Designing a minibinder against an Arcicella lipocalin-like protein

The site on this lipocalin-like protein from Arcicella posed a mixed chemical problem. Aromatic and aliphatic side chains lay among serines, threonines and amides, so a binder had to cover greasy surface without stranding the polar groups beside it. The starting design was a helical minibinder of 81 residues. Nothing was measured at the bench: all structures and outcomes came from a model that predicts structure.

Target sequence, possibly one domain of the protein: MKNILLILLISTAFFLQSCDERITPNSNTPEVIPPTKTELLTSQTWQYNEVVIRGGTKTVVQFSRPNSIGLSSEFSTVLTTYKADGTYSSSGNGGTTTGRWQFLADETQVALTNANGKRQVFDIAVISKEKFDYTQTTKKADFGDDSLWALFLAQYGLPTTSTEVVVAISTIPK

Starting binder: SEEELFKKLMKFVFFLWLARGPPSAMKGAIKRAIKKEFSEEERKKGKEILRELIENLEEGKIVPEELEEHLKIVEEVLEEL

Predicted complex (target, then binder):
């Protein structure tokens, strides 16, 4: 009982300190300001919801929560947290990695740079309180070895004439 | 056959690459999955196959950087086993 009362008092004090001075009507009600994309990204721990590959008219599901089976079930344990200081941490059954993130192109893209300095850029499809969805295009032109590209297409049943494939990733809050 | 093992290895590597996760974060899960999916003989031969592929990449063949990282992590795990 005493600890519950102390927790409530602390929470109330934090709430009162959050009044916004930018647009303050002459009322006692705090004004709600929409969250920034940074606030949306950094306020959650994200888990994979779906990983999909698209080539031509073909769509292949690699992971779908909650009923993933086999190797794809390992994605169900991956958690990613983004911090406002531009760092991220990802963990799973196999350990933890860290890196840096940065919005690009007026917050339409996100760059992730891992601990080894390898950088990936993703197009942001959705960022909200409930979803962080992003895509990346893989191109035949990024392969110097046409046989590996052909093998990739064949193993996923993608059209053999494909010159690009889109990987679409959906994440949701833990 | 060596060709079928190569295809099986590449299916495994492509699957990991398509997660778009950092390769090093999943190394323990990769090790567990390799022990489940590949026999001891397949692991020994698969190591040689991936070493040759990685050498060819270093000699001028180009793949996406993230795919190359996953190839190297899988080869590294096979070395440790």
């Amino acid at each position: 009982m005493k600890n519950i009362l102390l927790i409530l008092l602390i929470s109330t004090a934090f709430f009162l300190q959050s009044c916004d001075e930018r647009i303050t009507p002459n009322s006692n009600t705090p004004e709600v300001i929409p969250p920034t994309k940074t606030e949306l990204l950094t306020s959650q721990t994200w888990q994979y919801n779906e990983v999909v590959i698209r080539g031509g008219t073909k769509t292949v599901v690699q992971f779908s929560r909650p009923n993933s089976i086999g190797l794809s079930s390992e994605f169900s344990t991956v958690l990613t947290t983004y911090k406002a200081d531009g760092t991220y941490s990802s963990s799973g059954n196999g350990g933890t990695t860290t890196g840096r993130w940065q919005f690009l192109a007026d917050e339409t893209q996100v760059a992730l740079t891992n601990a080894n300095g390898k950088r990936q850029v993703f197009d942001i499809a959705v960022i909200s309180k409930e979803k962080f969805d992003y895509t990346q295009t893989t191109k035949k032109a990024d392969f110097g070895d046409d046989s590996l590209w052909a093998l990739f297409l064949a193993q996923y049943g993608l059209p053999t004439t494909s010159t690009e494939v889109v990987v679409a990733i959906s994440t949701i809050p833990k | 056959s060596e060709e079928e093992l190569f295809k099986k290895l590449m299916k495994f590597v492509f699957f990991l690459w398509l997660a778009r996760g950092p390769p090093s974060a999943m190394k323990g899960a990769i090790k567990r999955a390799i022990k489940k999916e590949f026999s001891e003989e397949e692991r020994k031969k698969g190591k040689e196959i991936l070493r040759e592929l990685i050498e060819n990449l270093e000699e001028g063949k180009i793949v996406p950087e993230e795919l190359e990282e996953h190839l190297k992590i899988v080869e590294e795990v096979l070395e440790e086993l």

Each step altered the incumbent, the best design up to that point, and was compared with it. Changes were carried forward only when the result ranked higher.

Step 1. Ala25→Arg left the ranking about where it was. In the binder's second helix, alanine had rested against Thr97 on a target strand, whereas arginine found no lasting partner. New backbone hydrogen bonds elsewhere, from binder Lys11 to target Tyr156 and from binder Arg20 to target Tyr134, may have offset that loss.

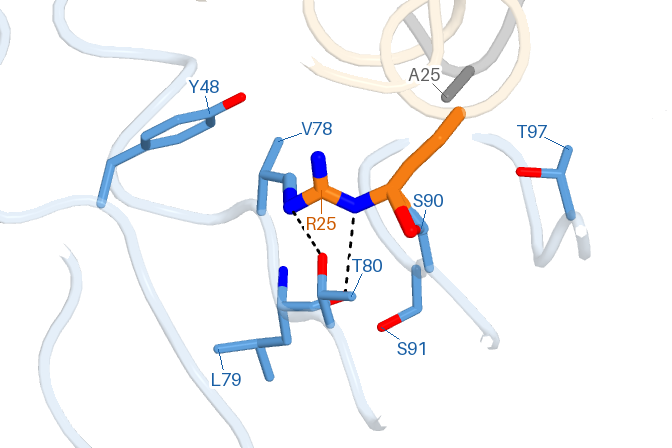
Ala25→Arg is shown near target Val78, Ser90 and Thr97, with the old side chain gray, the new one orange and the target's residues blue. In every panel, a dashed line is a polar contact in that particular model; the discussion ignores those that don't recur across predictions.

Step 2. Leu67→Ile ranked lower. Both isomers packed against target Phe143 from the binder's fourth helix, but binder Arg20 lost contact with target Val167 and Ile169. Isoleucine branches nearer the backbone and suits helices less well, so it may have disturbed the binder's fit at a distance.

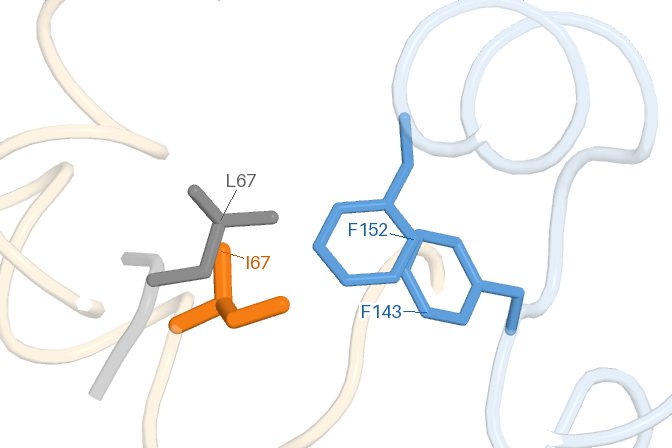
Leu67→Ile is shown with target Phe143 and Phe152.

Step 3. With Phe14→Lys, the design ranked far lower. The ring, on the binder's first helix, had lain against target Leu151, Phe152, Gln155 and Tyr156. Lysine stayed near the latter pair and hydrogen-bonded to the Gln155 backbone, but abandoned Leu151 and Phe152. Binder Lys7 and Lys11 also lost their backbone hydrogen bonds to Gln155. A flexible, charged chain was apparently a poor cover for this hydrophobic patch.

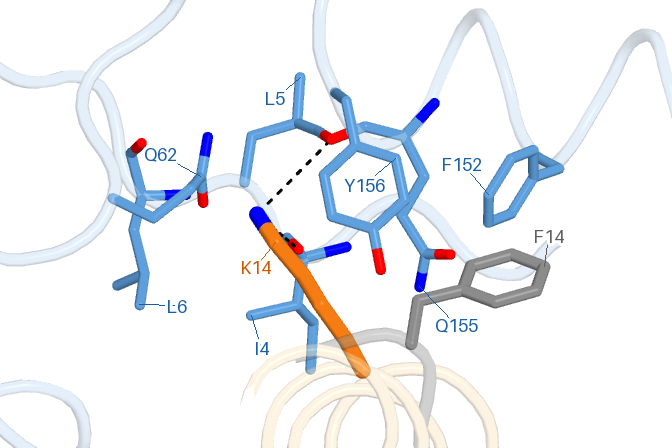
Phe14→Lys is shown with target Phe152, Gln155 and Tyr156.

Step 4. Leu16→Trp + Arg32→Gln + Ile62→Tyr made little difference to the rank. Tryptophan reached target Glu74 and Phe75 from a previously idle position in the first helix. Glutamine kept the contact with target Asn93 and added Glu74. In a binder loop, tyrosine preserved the backbone hydrogen bond to target Gly144 while spreading over Asp142 and Phe143. A broader interface did not in itself make a better design.

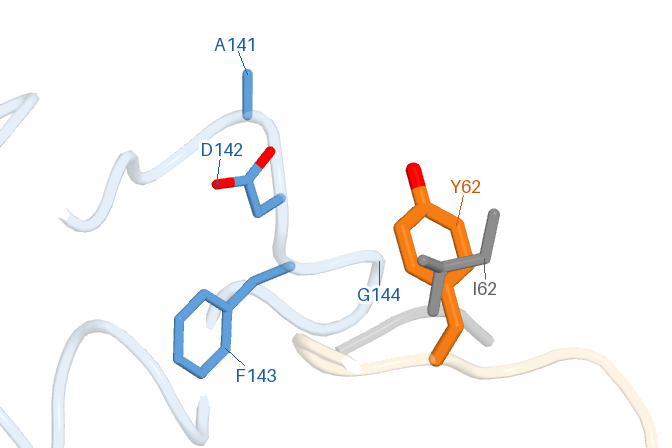
Ile62→Tyr is shown with target Asp142, Phe143 and Gly144.

Step 5. Arg32→Ala ranked level with the incumbent. This second-helix position exchanged packing against target Asn93 for packing against Glu74. Since nearly the whole side chain could go, its reach and charge seemed dispensable in this design.

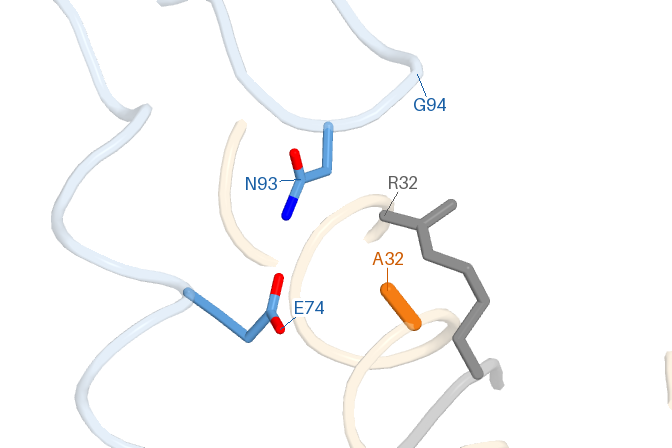
Arg32→Ala is shown with target Glu74, Asn93 and Gly94.

Step 6. Phe6→Glu + Lys7→Glu + Glu69→Asp lowered the rank. In the first helix, Glu6 gave up the ring's contact with target Leu151, and Glu7 merely grazed that leucine, losing the backbone hydrogen bond to Gln155. In the fourth helix, the shorter Asp69 stayed against target Lys118 but no longer hydrogen-bonded to Asn114. Carboxylates beside a leucine were a plausible liability, though no single change could be blamed.

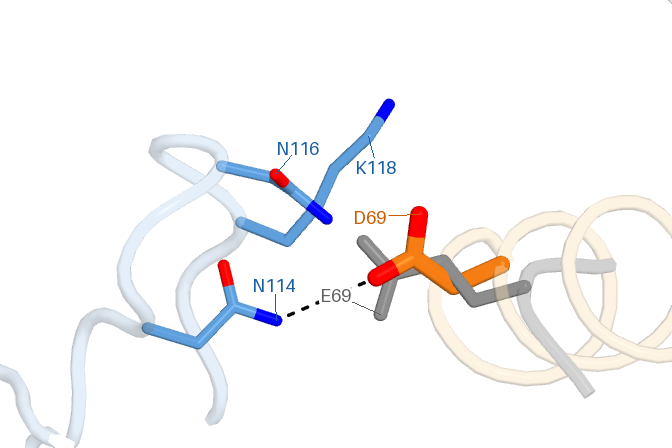
Glu69→Asp is shown with target Asn114, Asn116 and Lys118.

Step 7. After Lys11→Arg + Ala25→Leu + Ala29→His, the rank was essentially unchanged. Arginine engaged target Gln155 as lysine had. Leucine extended beyond Thr97 to target Val78, Ser90, Ser91 and their neighbours. Histidine, in the second helix, added hydrogen bonds to target Glu74 and the backbone of Gly70 and Leu71. Meanwhile binder Phe14 left target Tyr156, and binder Ala19 lost its hydrogen bond to target Tyr48, so gains and losses may have cancelled.

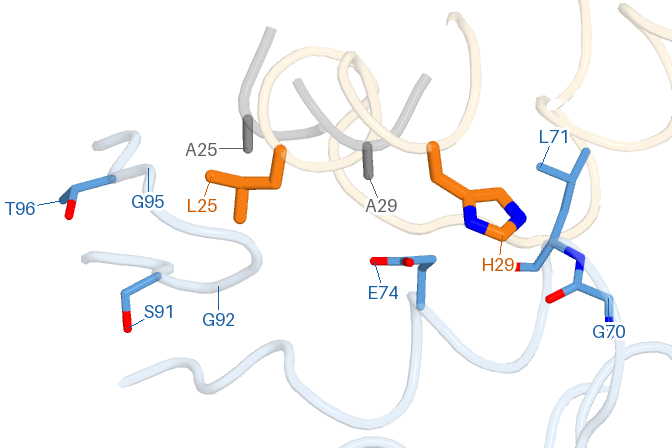
Ala25→Leu + Ala29→His is shown with target Leu71, Glu74, Ser91 and Gly95.

Step 8. Ala25→Ser produced a lower-ranking design. Packing against target Thr97 gave way to a hydrogen bond between the backbones of Ser25 and target Gly95, and binder Phe15 lost contact with target Gln62. That bond made no use of the hydroxyl, suggesting that serine had sacrificed a nonpolar contact for little return.

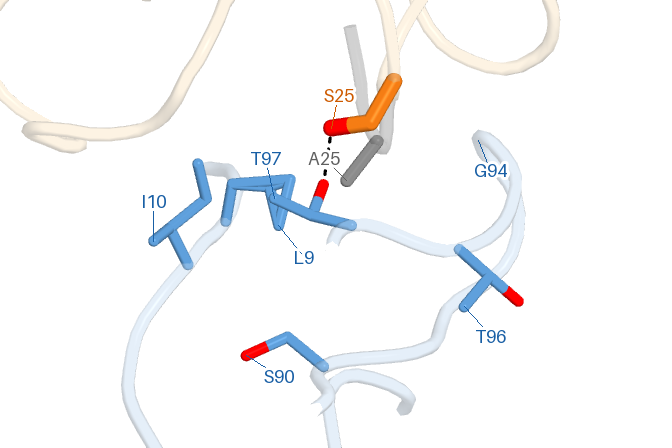
Ala25→Ser is shown with target Ser90, Gly94 and Thr97.

Step 9. Phe6→Met + Phe15→Gln + Leu18→Ala, all in the first helix, ranked far below the incumbent. Methionine failed to hold target Leu151. Glutamine kept target Leu71 and the backbone hydrogen bond to Tyr156, and picked up Gln155, but lost Gln62, Ser72 and Phe75. Alanine still touched target Ile53 and Gln62 yet fell short of Phe152 and Tyr156. Stripping so much hydrophobic packing probably caused the fall, although each change's share was unknown.

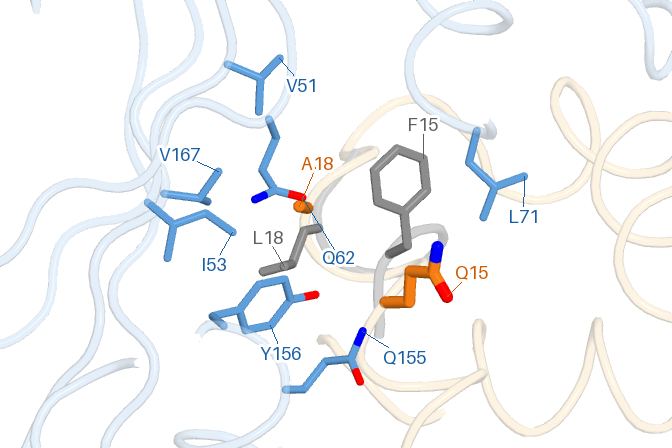
Phe15→Gln + Leu18→Ala is shown with target Ile53, Gln62, Leu71 and Tyr156.

Step 10. Ala25→Val ranked higher and became the incumbent. Valine retained target Thr97 and added Val78, Ser90 and Ser91. Binder Phe6 and Met10 also gained target Leu148, although binder Phe15 lost some of its contacts. A compact nonpolar branch seemed to fill this spot on the strands better than alanine, serine or arginine. Leucine had reached the same residues without a gain, but only alongside other changes.

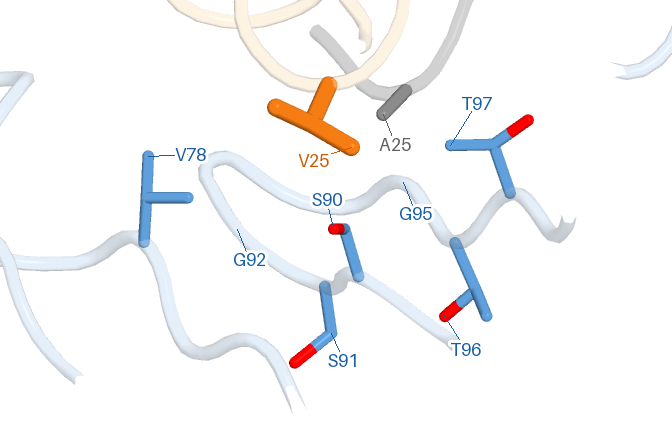
Ala25→Val is shown with target Val78, Ser90, Ser91 and Thr97.

Step 11. The rank fell with Lys61→Val. This loop lysine had formed a salt bridge with target Asp145 in the starting design but had no persistent partner in the incumbent, and valine only brushed target Gly144. Farther away, binder Trp17 lost target Phe143 and binder Leu18 lost Phe152. The local contacts did not explain the result.

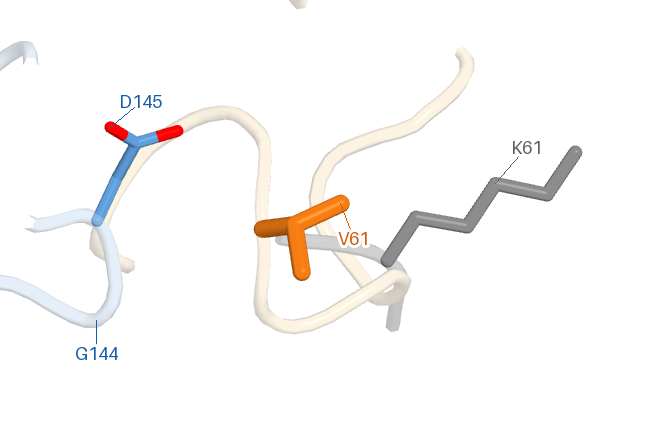
Lys61→Val is shown near target Gly144 and Asp145, with the old binder laid onto the new pose.

Step 12. Lys11→Glu + Arg20→Tyr + Met26→Arg ranked lower. Glu11 stayed against target Gln155 and made a backbone hydrogen bond to it. Arg20, in the loop after the first helix, had lain along target Phe122, Val167 and Ile169 while hydrogen-bonding to Gln136 and Thr138. Tyrosine lost all of this and only skimmed Glu74 and Val78. In the second helix, Arg26 left target Glu74 and Phe75 for Thr97, and the binder's pose shifted. Losing the Arg20 anchor was a likely cause, though it was not tested alone.

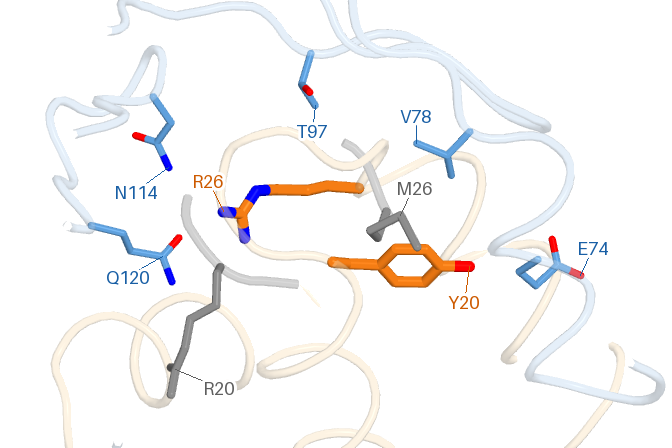
Arg20→Tyr + Met26→Arg is shown with target Glu74, Val78 and Thr97, with the old binder laid onto the new pose.

Step 13. Leu18→Ile + Arg20→Lys + Glu69→Arg ranked neither clearly higher nor lower. Isoleucine kept leucine's partners and added target Val167. Lysine reproduced arginine's packing and its hydrogen bonds to target Gln136 and Thr138, suggesting that a long aliphatic stem with a hydrogen-bond donor at its tip was what mattered. Arg69 lost the bond to target Asn114 and put a like charge near Lys118, a drawback that was either small or masked.

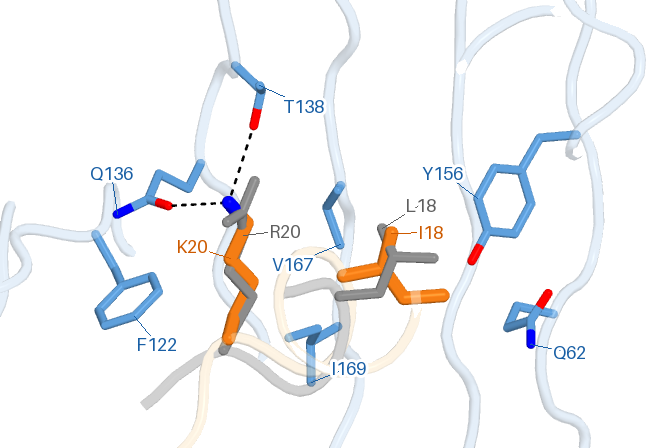
Leu18→Ile + Arg20→Lys is shown with target Phe122, Gln136, Thr138, Tyr156 and Val167.

Step 14. For Val63→Ile, the rank held about steady. The loop valine had made no sustained contact, and isoleucine scarcely reached target Phe143. The extra carbon probably lay too far from the target to matter.

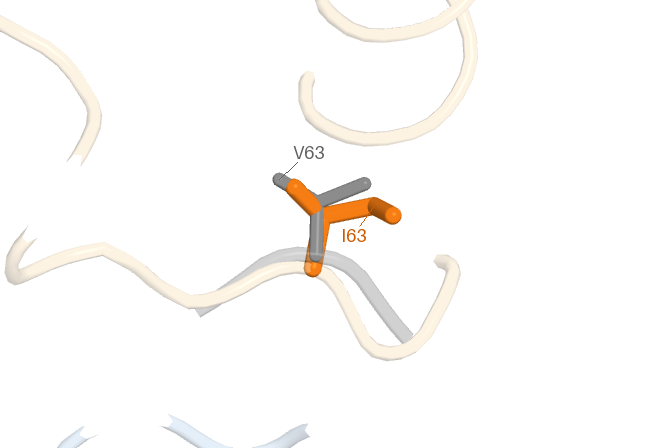
Val63→Ile is shown with no target residue close enough to be drawn.

Step 15. Phe6→Trp ranked below the incumbent. The larger ring met the same target residues, Leu148 and Leu151, while binder Met10 lost Leu148 and binder Ile30 lost target Leu71. The added bulk found no new partner and may have displaced its neighbour on the helix.

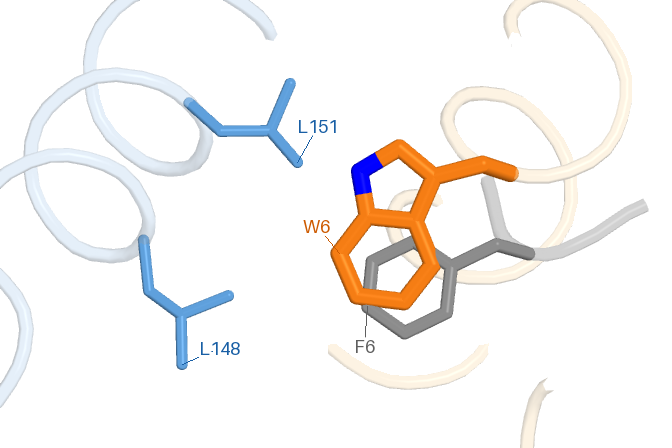
Phe6→Trp is shown with target Leu148 and Leu151.

Step 16. Gly21→Ser + Lys47→Ala + Glu55→Ser raised the rank, and this design took over as incumbent. In the loop beside Arg20, glycine had made a backbone hydrogen bond to target Gln120, whereas serine packed against target Tyr48. Positions 47 and 55, in the third helix, had no regular target contact before or after. Serine may have steadied the loop, or the other changes may have acted through the binder's fold, and the credit could not be divided.

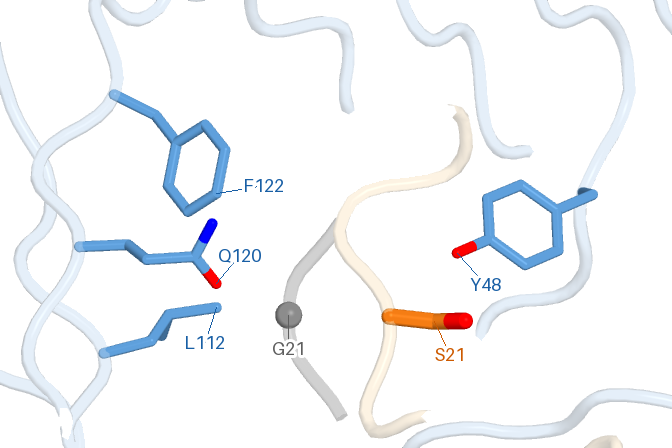
Gly21→Ser is shown with target Tyr48, Gln120 and Phe122.

Step 17. Lys11→Pro + Lys61→Val + Val63→Ile gave a lower rank. Proline packed against target Gln155, which lysine had only grazed. Val61 remained without a partner, and Ile63 lightly touched target Asp142, Phe143 and Gly144. Binder Lys7 lost its backbone hydrogen bond to Gln155, and binder Met10 and Trp17 lost target Leu148 and Phe143, respectively. Proline may have distorted the first helix, but Lys61→Val had already ranked lower on its own.

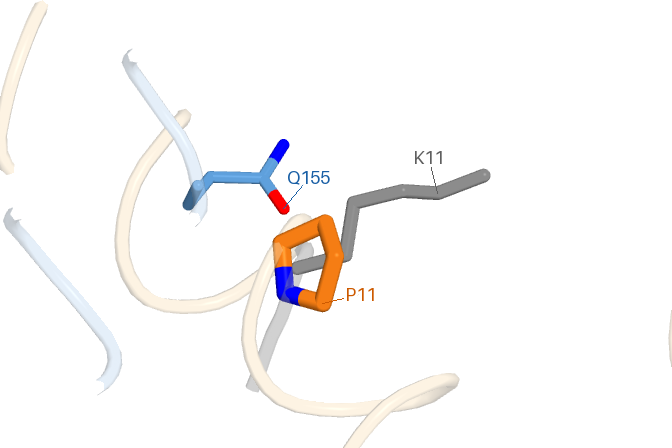
Lys11→Pro is shown with target Gln155.

The best design came from step 16 and carried Gly21→Ser + Ala25→Val + Lys47→Ala + Glu55→Ser. It ranked far higher than the starting design, and its interface was predicted with confidence.

Final binder: SEEELFKKLMKFVFFLWLARSPPSVMKGAIKRAIKKEFSEEERKKGAEILRELISNLEEGKIVPEELEEHLKIVEEVLEEL

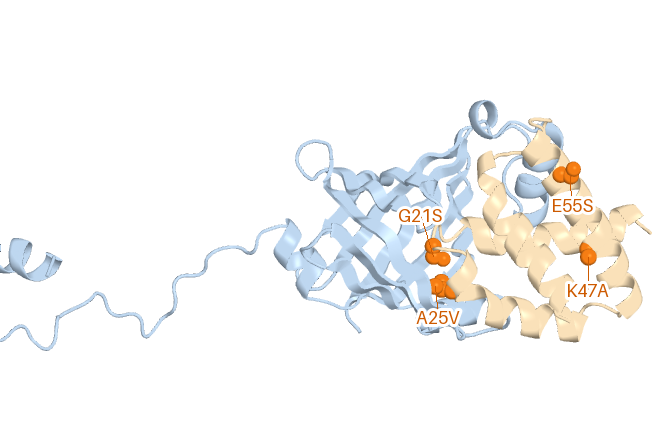
The final complex is shown with the target pale blue, the binder pale orange and the side chains that differ from the start as orange spheres.

The predictions favored a hydrophobic face on the binder's first helix. Phe6 and Met10 covered target Leu148 and Leu151, and Phe14 covered Leu151 and Phe152. Binder Phe15 met target Leu71 and Phe75, Trp17 met Phe143 and Phe152, and leucine or isoleucine at 18 reached target Ile53, Phe152 and Tyr156. Position 20 was best served by arginine or lysine, lying along target Phe122, Val167 and Ile169 and donating hydrogen bonds to Gln136 and Thr138. At 25 they favored compact, nonpolar valine against target Val78, Ser90 and Ser91, and at 67 leucine against Phe143. Serine at 21 was supported only together with Ala47 and Ser55.

The predictions disfavored lysine at binder position 14, tryptophan at 6, serine at 25, valine at 61 and isoleucine at 67. Combinations that thinned the hydrophobic face, placed proline in the first helix or put tyrosine at 20 also ranked lower. Extra contacts around the rim brought no clear gain, so the predictions favored preserving the hydrophobic face and its polar anchor while fitting side chains closely to the space available.